# Mutating a helical minibinder against a bacterial ThiamineS protein

The starting design was a 63-residue, three-helix minibinder set against a bacterial ThiamineS protein.

Target sequence: MGTIELRGFGPLQKKLLEKGYSFPATVEIEENLTGYALLERLDISKNQVEAVFINGIVEGLSHPISPGDRVALLPPGTPGPYRVFLGIIQKKES

Starting binder sequence: SPFSEEEAKELIKELARHFKKQGYTKEELKRAYYKYVEEHRSEFSDEELREAKEILEKILKLL

Backbone model:
Amino acid sequence: MGTIELRGFGPLQKKLLEKGYSFPATVEIEENLTGYALLERLDISKNQVEAVFINGIVEGLSHPISPGDRVALLPPGTPGPYRVFLGIIQKKES
Amino acid sequence: SPFSEEEAKELIKELARHFKKQGYTKEELKRAYYKYVEEHRSEFSDEELREAKEILEKILKLL
């Protein structure tokens, strides 16, 4: 049991504010859980999230999230200028 | 504008942390940026690319 520091951006921030969270949010979690489980707890559909940062690394939704982590959620439709950088991150390895 | 100034600042920090942890040098990120823009030019407006260049420079300062 412990907490994580969570940030949602754009529409996700608005949804988190509606639930009473701040920016950043402190979210209580039991043990490790996946990004899928975190989204379900927050009532966020997986199609509302394009990218997840965990401690500064973009990870998949199956990656574990643990107490003490810093988590950021990016929605689809992230403004076009930022999508250049998400595209670089998401392209296949050289 | 979908992101507040505070949101934009934090997102730039997250992107910079990612590239730093992946071992990008400033030159490697610049090269990847211009290659991506060249390959994907039709996906972006001139305004979006102007803003993306400003973001690139902020990220480079954090590497």
């Amino acid at each position: 049991m412990g907490t994580i520091e969570l940030r949602g951006f754009g529409p996700l921030q608005k949804k988190l504010l509606e639930k009473g969270y701040s920016f950043p949010a402190t979210v209580e979690i039991e043990e490790n859980l996946t990004g899928y489980a975190l989204l379900e707890r927050l009532d966020i559909s997986k199609n509302q999230v394009e990218a997840v940062f965990i401690n500064g690394i973009v990870e998949g939704l199956s990656h574990p999230i643990s107490p003490g982590d810093r988590v950021a959620l990016l929605p689809p439709g992230t403004p076009g200028p930022y999508r250049v950088f998400l595209g670089i991150i998401q392209k296949k390895e050289s | 504008s979908p992101f507040s100034e505070e949101e934009a600042k934090e997102l730039i920090k997250e992107l910079a942390r990612h590239f730093k942890k992946q071992g990008y040098t400033k030159e490697e990120l610049k090269r990847a940026y211009y290659k991506y823009v060249e390959e994907h030019r039709s996906e972006f407006s001139d305004e979006e690319l102007r803003e993306a260049k400003e973001i690139l420079e902020k990220i480079l300062k954090l590497l």

The binder's first helix lay across the target's strands, meeting their hydrophobic F9, F53 and L74 and forming salt bridges with their R7 and R70. Its second and third helices gathered around the target's helical stretch from G80 to I88. All structures and binding outcomes described here came from computation, not measurement.

Each mutant was made from the best design so far, the incumbent, and its mutations were carried forward only if it took the incumbent's place.

## P to S at position 2

This mutation appeared to boost predicted binding, and the mutant became the incumbent. The proline, in the binder's opening loop, had rested on target P79, which serine only grazed. The contacts do not explain the gain, though a more flexible loop may have helped.

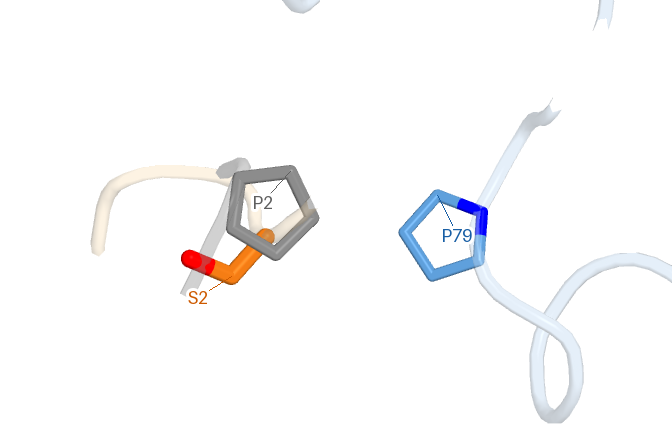
P to S at position 2 beside target P79, with the old side chain gray, the new one orange and the target blue. Throughout, dashed lines are the polar contacts of just the one model drawn; a bond that most other predictions lack is treated as absent in the text.

## E to L at position 14

Predicted binding moved in neither direction, and the incumbent stayed. On helix 1, leucine kept glutamate's packing on target F53 and A72 and added F9, but gave up the salt bridge to R70. Binder H18 also lost its backbone hydrogen bond to target G56. The added hydrophobic contact may have offset these polar losses.

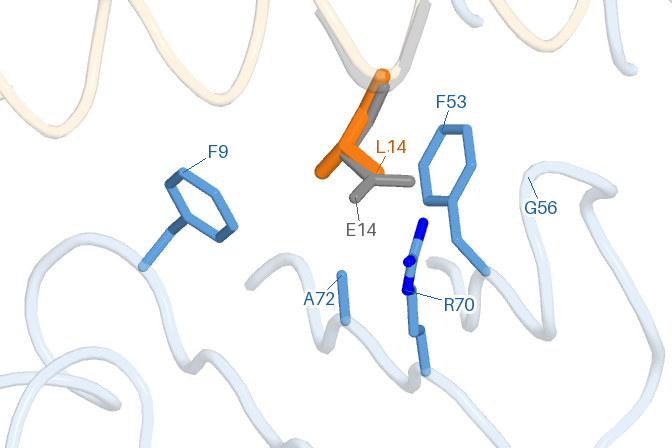
E to L at position 14, with target F9, F53, R70 and A72.

## F to Y at position 3

After this mutation, the binder was predicted to hold the target more loosely than the incumbent did. The loop phenylalanine had nestled among target F9, G10, T78, P79 and Y82, and tyrosine lost P79. Its hydroxyl was perhaps hard to accommodate in this largely nonpolar site.

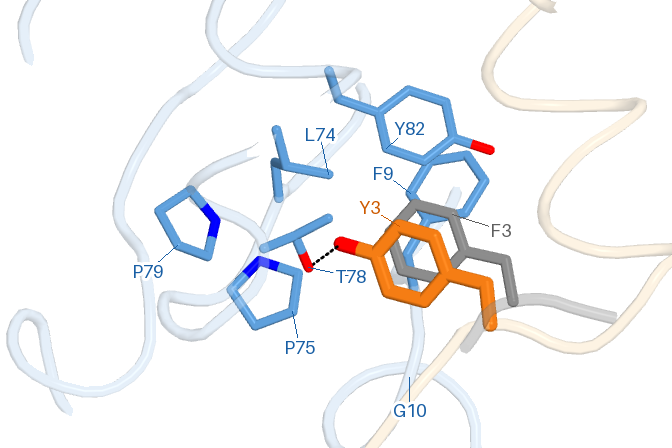
F to Y at position 3, with target F9, G10, T78, P79 and Y82.

## H to M at position 18 and E to Y at position 48

The pair appeared to compromise predicted binding. On helix 1, methionine gained target F53 but lost I57 and the hydrogen bonds to the backbone of G56 and V58. On helix 3, tyrosine added target G80 to an existing contact with P81. The missing hydrogen bonds are a plausible cause, although neither mutation was tested alone.

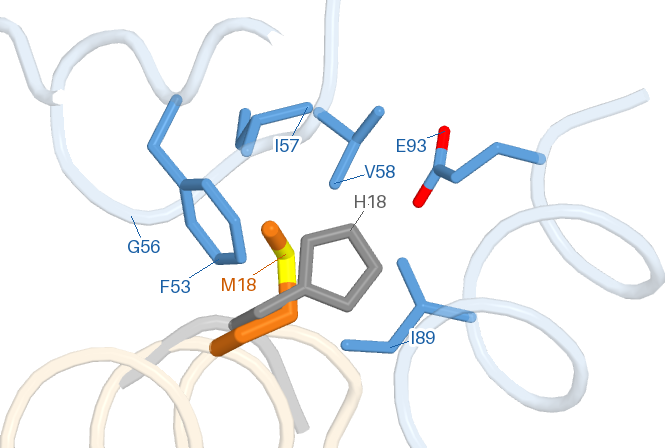
H to M at position 18, with target F53, G56, I57, V58 and I89.

## L to F at position 11 and L to A at position 15

The predicted direction of binding was downward. Both leucines belonged to the hydrophobic face of helix 1. Phenylalanine at 11 left target F9 and reached F85 and L86, while alanine at 15 gave up target F53 and F85. The larger residue may have failed to make up for the hollow left by the smaller.

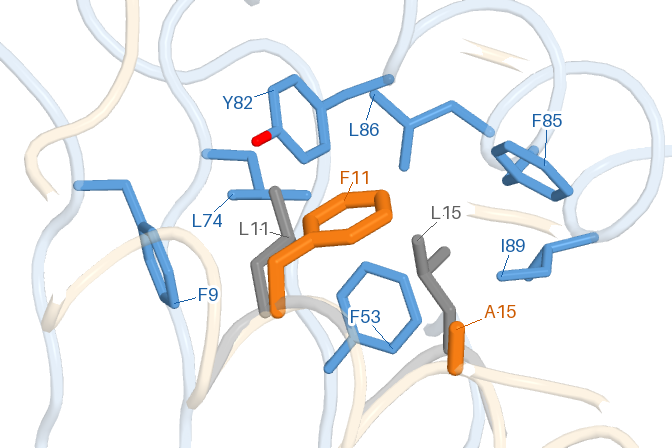
L to F at position 11 and L to A at position 15, with target F9, F53, Y82, F85 and L86.

## I to V at position 59

This mutant had a looser predicted hold than the incumbent. Isoleucine had reached from helix 3 to target F85, whereas valine made no lasting contact with the target. One carbon smaller, it was probably too short to meet the ring.

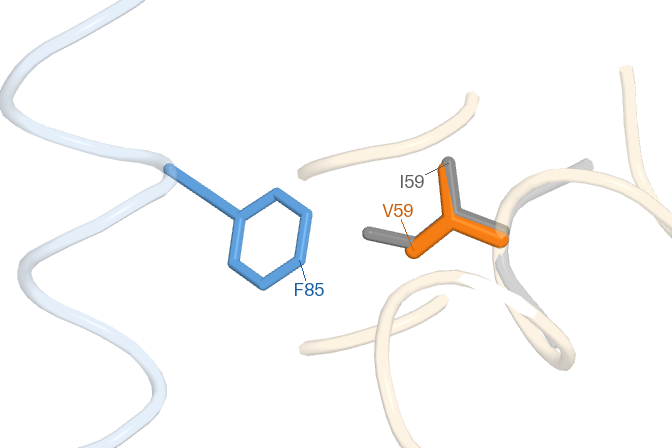
I to V at position 59, with target F85.

## E to D at position 6

In the computation, this mutation appeared to weaken binding. Glutamate, early in helix 1, had lain against target F23, and aspartate scarcely reached it. Since the charge was unchanged, the result suggests that length mattered.

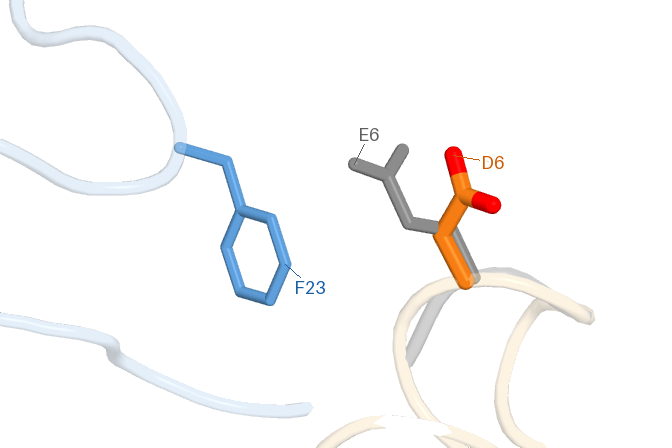
E to D at position 6, with target F23.

## E to I at position 10

Predicted binding went down. Isoleucine preserved this helix 1 position's packing against target R7, F9 and F23 but could not form the salt bridge to R7. That loss probably contributed, though binder E14 also slipped off target A72.

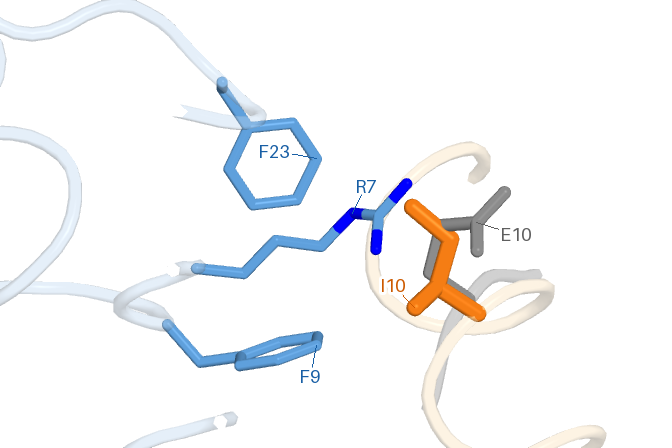
E to I at position 10, with target R7, F9 and F23.

## S to Y at position 1 and R to Y at position 17

With both tyrosines, the binder was expected to grip less tightly than the incumbent. Serine had only brushed target P79, but the terminal tyrosine spread over the surrounding surface and hydrogen-bonded to target T78 and the backbone of P75. On helix 1, tyrosine at 17 removed a positive charge near target R70 and met N55 and G56.

Meanwhile, binder F3 lost target G10 and T78, and binder H18 lost its backbone bond to target G56. The new contacts may have displaced more valuable ones.

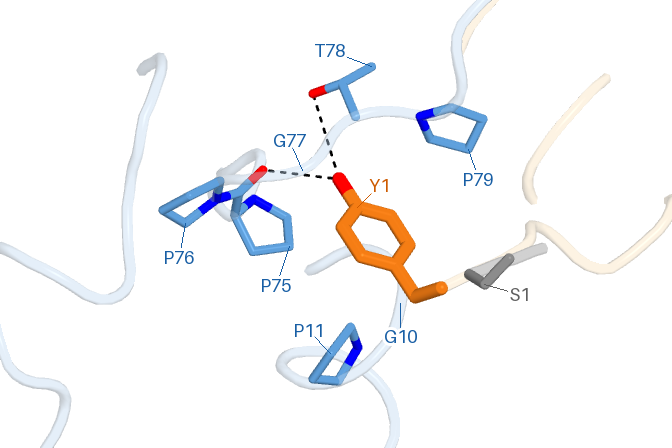
S to Y at position 1, with target G10, P11, P75, T78 and P79.

## F to Q at position 3 and E to W at position 14

Together these appeared to compromise predicted binding severely. Glutamine abandoned the phenylalanine's site and merely skimmed target Q13 and L17. Tryptophan covered a broad patch including target F53, N55 and A72, without the salt bridge to R70. Vacating the hydrophobic site was probably costly, but the two effects cannot be separated.

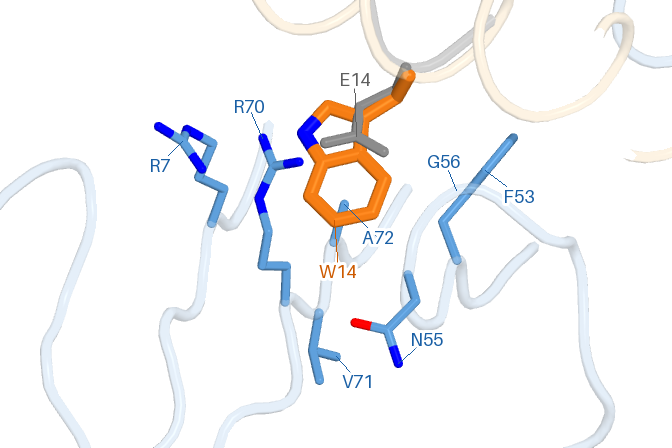
E to W at position 14, with target F53, N55, G56, R70, V71 and A72.

## E to D at position 10

The predicted direction was steeply downward. Aspartate retained the salt bridge to target R7 but lost F23, and binder E14 again left target A72. Read alongside the isoleucine mutant, this suggests that the position needed glutamate's reach as well as its charge, although the contacts do not fully explain so large a drop.

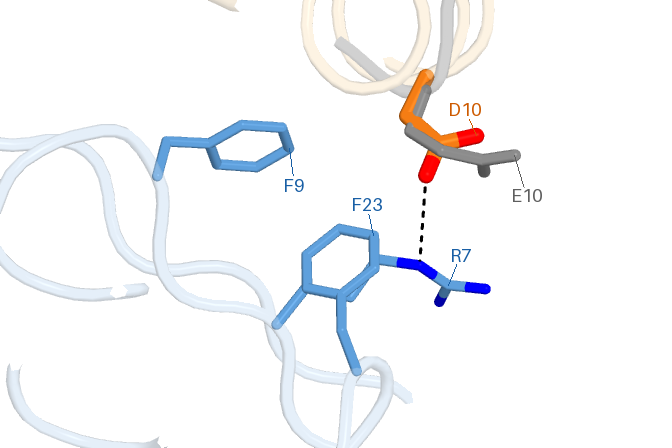
E to D at position 10, with target R7, F9 and F23.

## F to N at position 3

The modelled hold was looser than the incumbent's. Asparagine lost all of the phenylalanine's packing and made only glancing contact with target Q13. A small polar amide was presumably a poor substitute for a ring lying against target F9 and Y82.

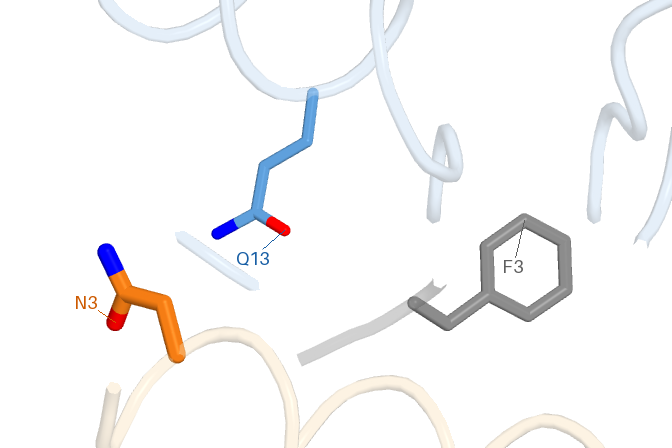
F to N at position 3, with target Q13 and the old binder laid onto the new pose.

## E to R at position 7 and E to D at position 14

This pair appeared to weaken predicted binding greatly. On helix 1, glutamate at 7 had touched target F9, Q13 and F23 and hydrogen-bonded to the backbone of G10; arginine found no stable partner. Aspartate at 14 lost target F53, A72 and the R70 salt bridge. Binder F3, E6 and E10 also shed contacts, suggesting that the mutations together unseated this end of the binder.

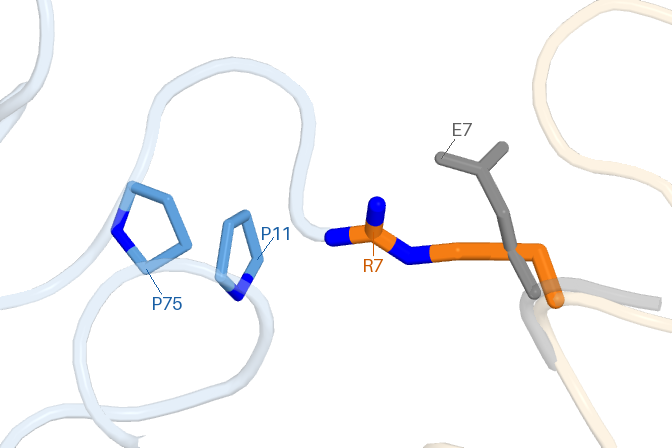
E to R at position 7, with target P11 and P75 and the old binder laid onto the new pose.

## K to R at position 21

Computed binding moved downward. Like lysine, arginine reached from helix 1 to touch target I57 and hydrogen-bond to the backbone of N55. However, binder H18 lost its packing on target I57 and V58, so the bulkier charged group may have disturbed its neighbor.

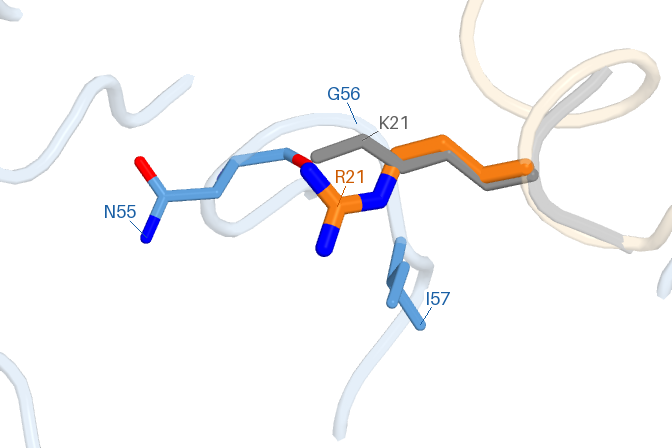
K to R at position 21, with target N55, G56 and I57.

## E to W at position 10 and E to Y at position 48

This mutant was predicted to hold on more loosely than the incumbent. Tryptophan exchanged target F23 for A72 and forfeited the R7 salt bridge, while tyrosine gained a hydrogen bond to the backbone of target G80. The result fits a preference for glutamate at 10, though the tyrosine's share is unknown.

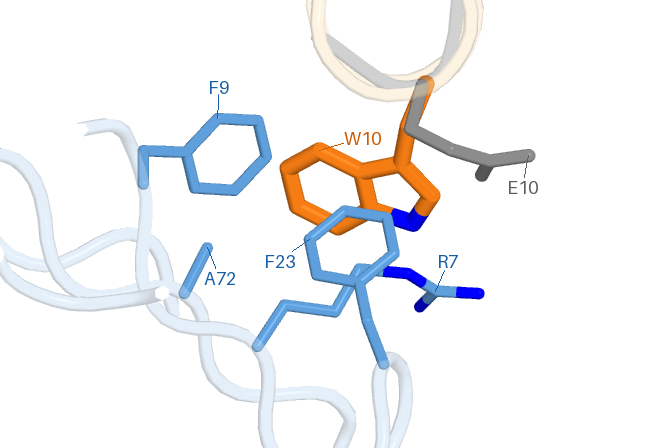
E to W at position 10, with target R7, F9, F23 and A72.

## L to F at position 15 and I to V at position 55

These mutations appeared to boost predicted binding, and both joined S2 in a new incumbent. Phenylalanine kept leucine's contacts with target F53 and F85 and extended to Y82 and I89. On helix 3, valine retained target Y82 and F85 but released P81. The ring may have filled this aromatic hollow more completely, but the gain belongs to the pair.

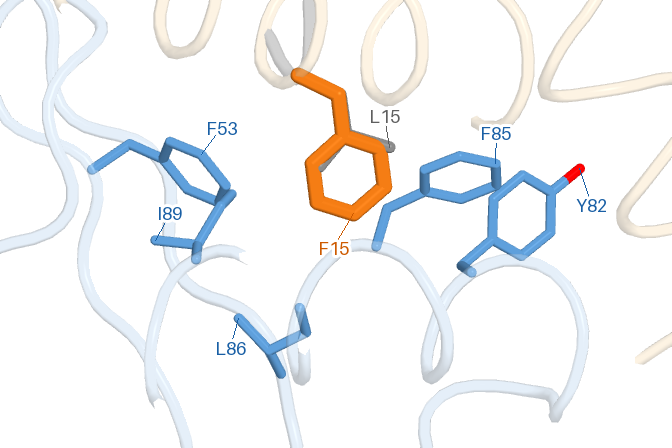
L to F at position 15, with target F53, Y82, F85, L86 and I89.

## E to F at position 7 and E to R at position 28

The direction of predicted binding was downward. Phenylalanine reached target L74 and P75, giving up Q13, F23 and the hydrogen bond to G10. Binder F3 lost target F9, G10 and T78, as though the two binder rings competed for space. Position 28, on helix 2, had no persistent target contact before or after.

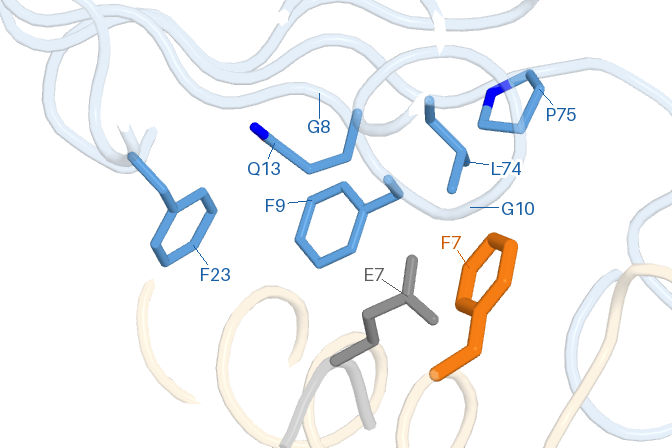
E to F at position 7, with target F9, G10, Q13, F23, L74 and P75.

## Q to K at position 22 and K to E at position 35

After these mutations, the binder was predicted to hold the target more tightly than the incumbent did, and both were kept. On helix 1, glutamine had only grazed target I57, whereas lysine settled against I57 and E93. On helix 2, position 35 lost a faint contact with target S94. Binder H18 gained a hydrogen bond to target E93, and binder L11 and F15 gained target F53 and L86, respectively. A positive charge near target E93 plausibly helped, although neither mutation was isolated.

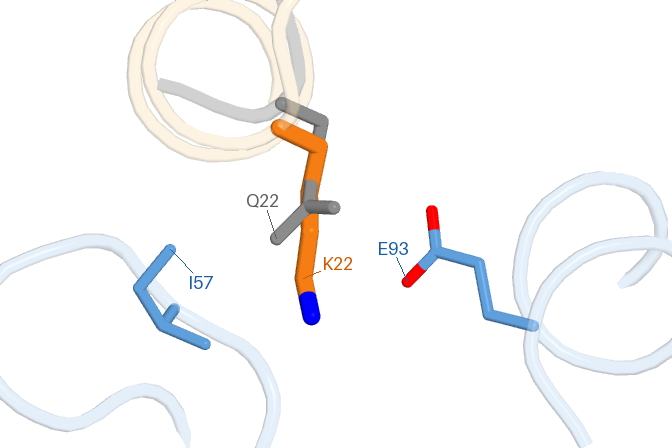
Q to K at position 22, with target I57 and E93.

## The final design and what the target wants

The best design combined P to S at position 2, L to F at position 15, Q to K at position 22, K to E at position 35 and I to V at position 55. Its predicted binding was far better than the starting design's, and its interface was modelled with confidence.

Final binder sequence: SSFSEEEAKELIKEFARHFKKKGYTKEELKRAYYEYVEEHRSEFSDEELREAKEVLEKILKLL

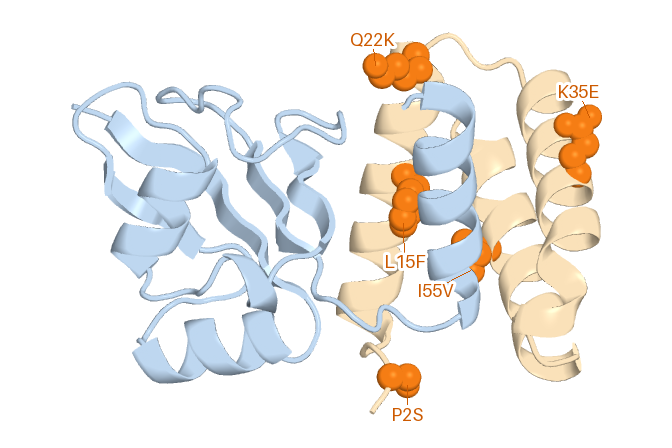
The final complex, with the target pale blue, the binder pale orange and the side chains that differ from the start as orange spheres.

The predictions favor a hydrophobic center: phenylalanine at binder position 3 against target F9 and Y82, leucine at 11 nearby, and phenylalanine at 15, paired with valine at 55, against target Y82 and F85. Binder position 59 needs enough length to reach target F85.

Around this center, they favor glutamates at binder positions 6, 7 and 10, all reaching target F23, with the last also pairing with target R7. Binder position 14 accepts glutamate or leucine. Histidine at 18 and lysines at 21 and 22 suit the target's N55 to V58 loop and nearby E93. Serine is preferred to proline at binder position 2, while glutamate at 35 has no evident interface role.

The predictions argue against shortening the glutamates at binder positions 6 and 10, adding polarity at 3, and introducing bulky side chains that gain contacts at the expense of binder F3 or H18.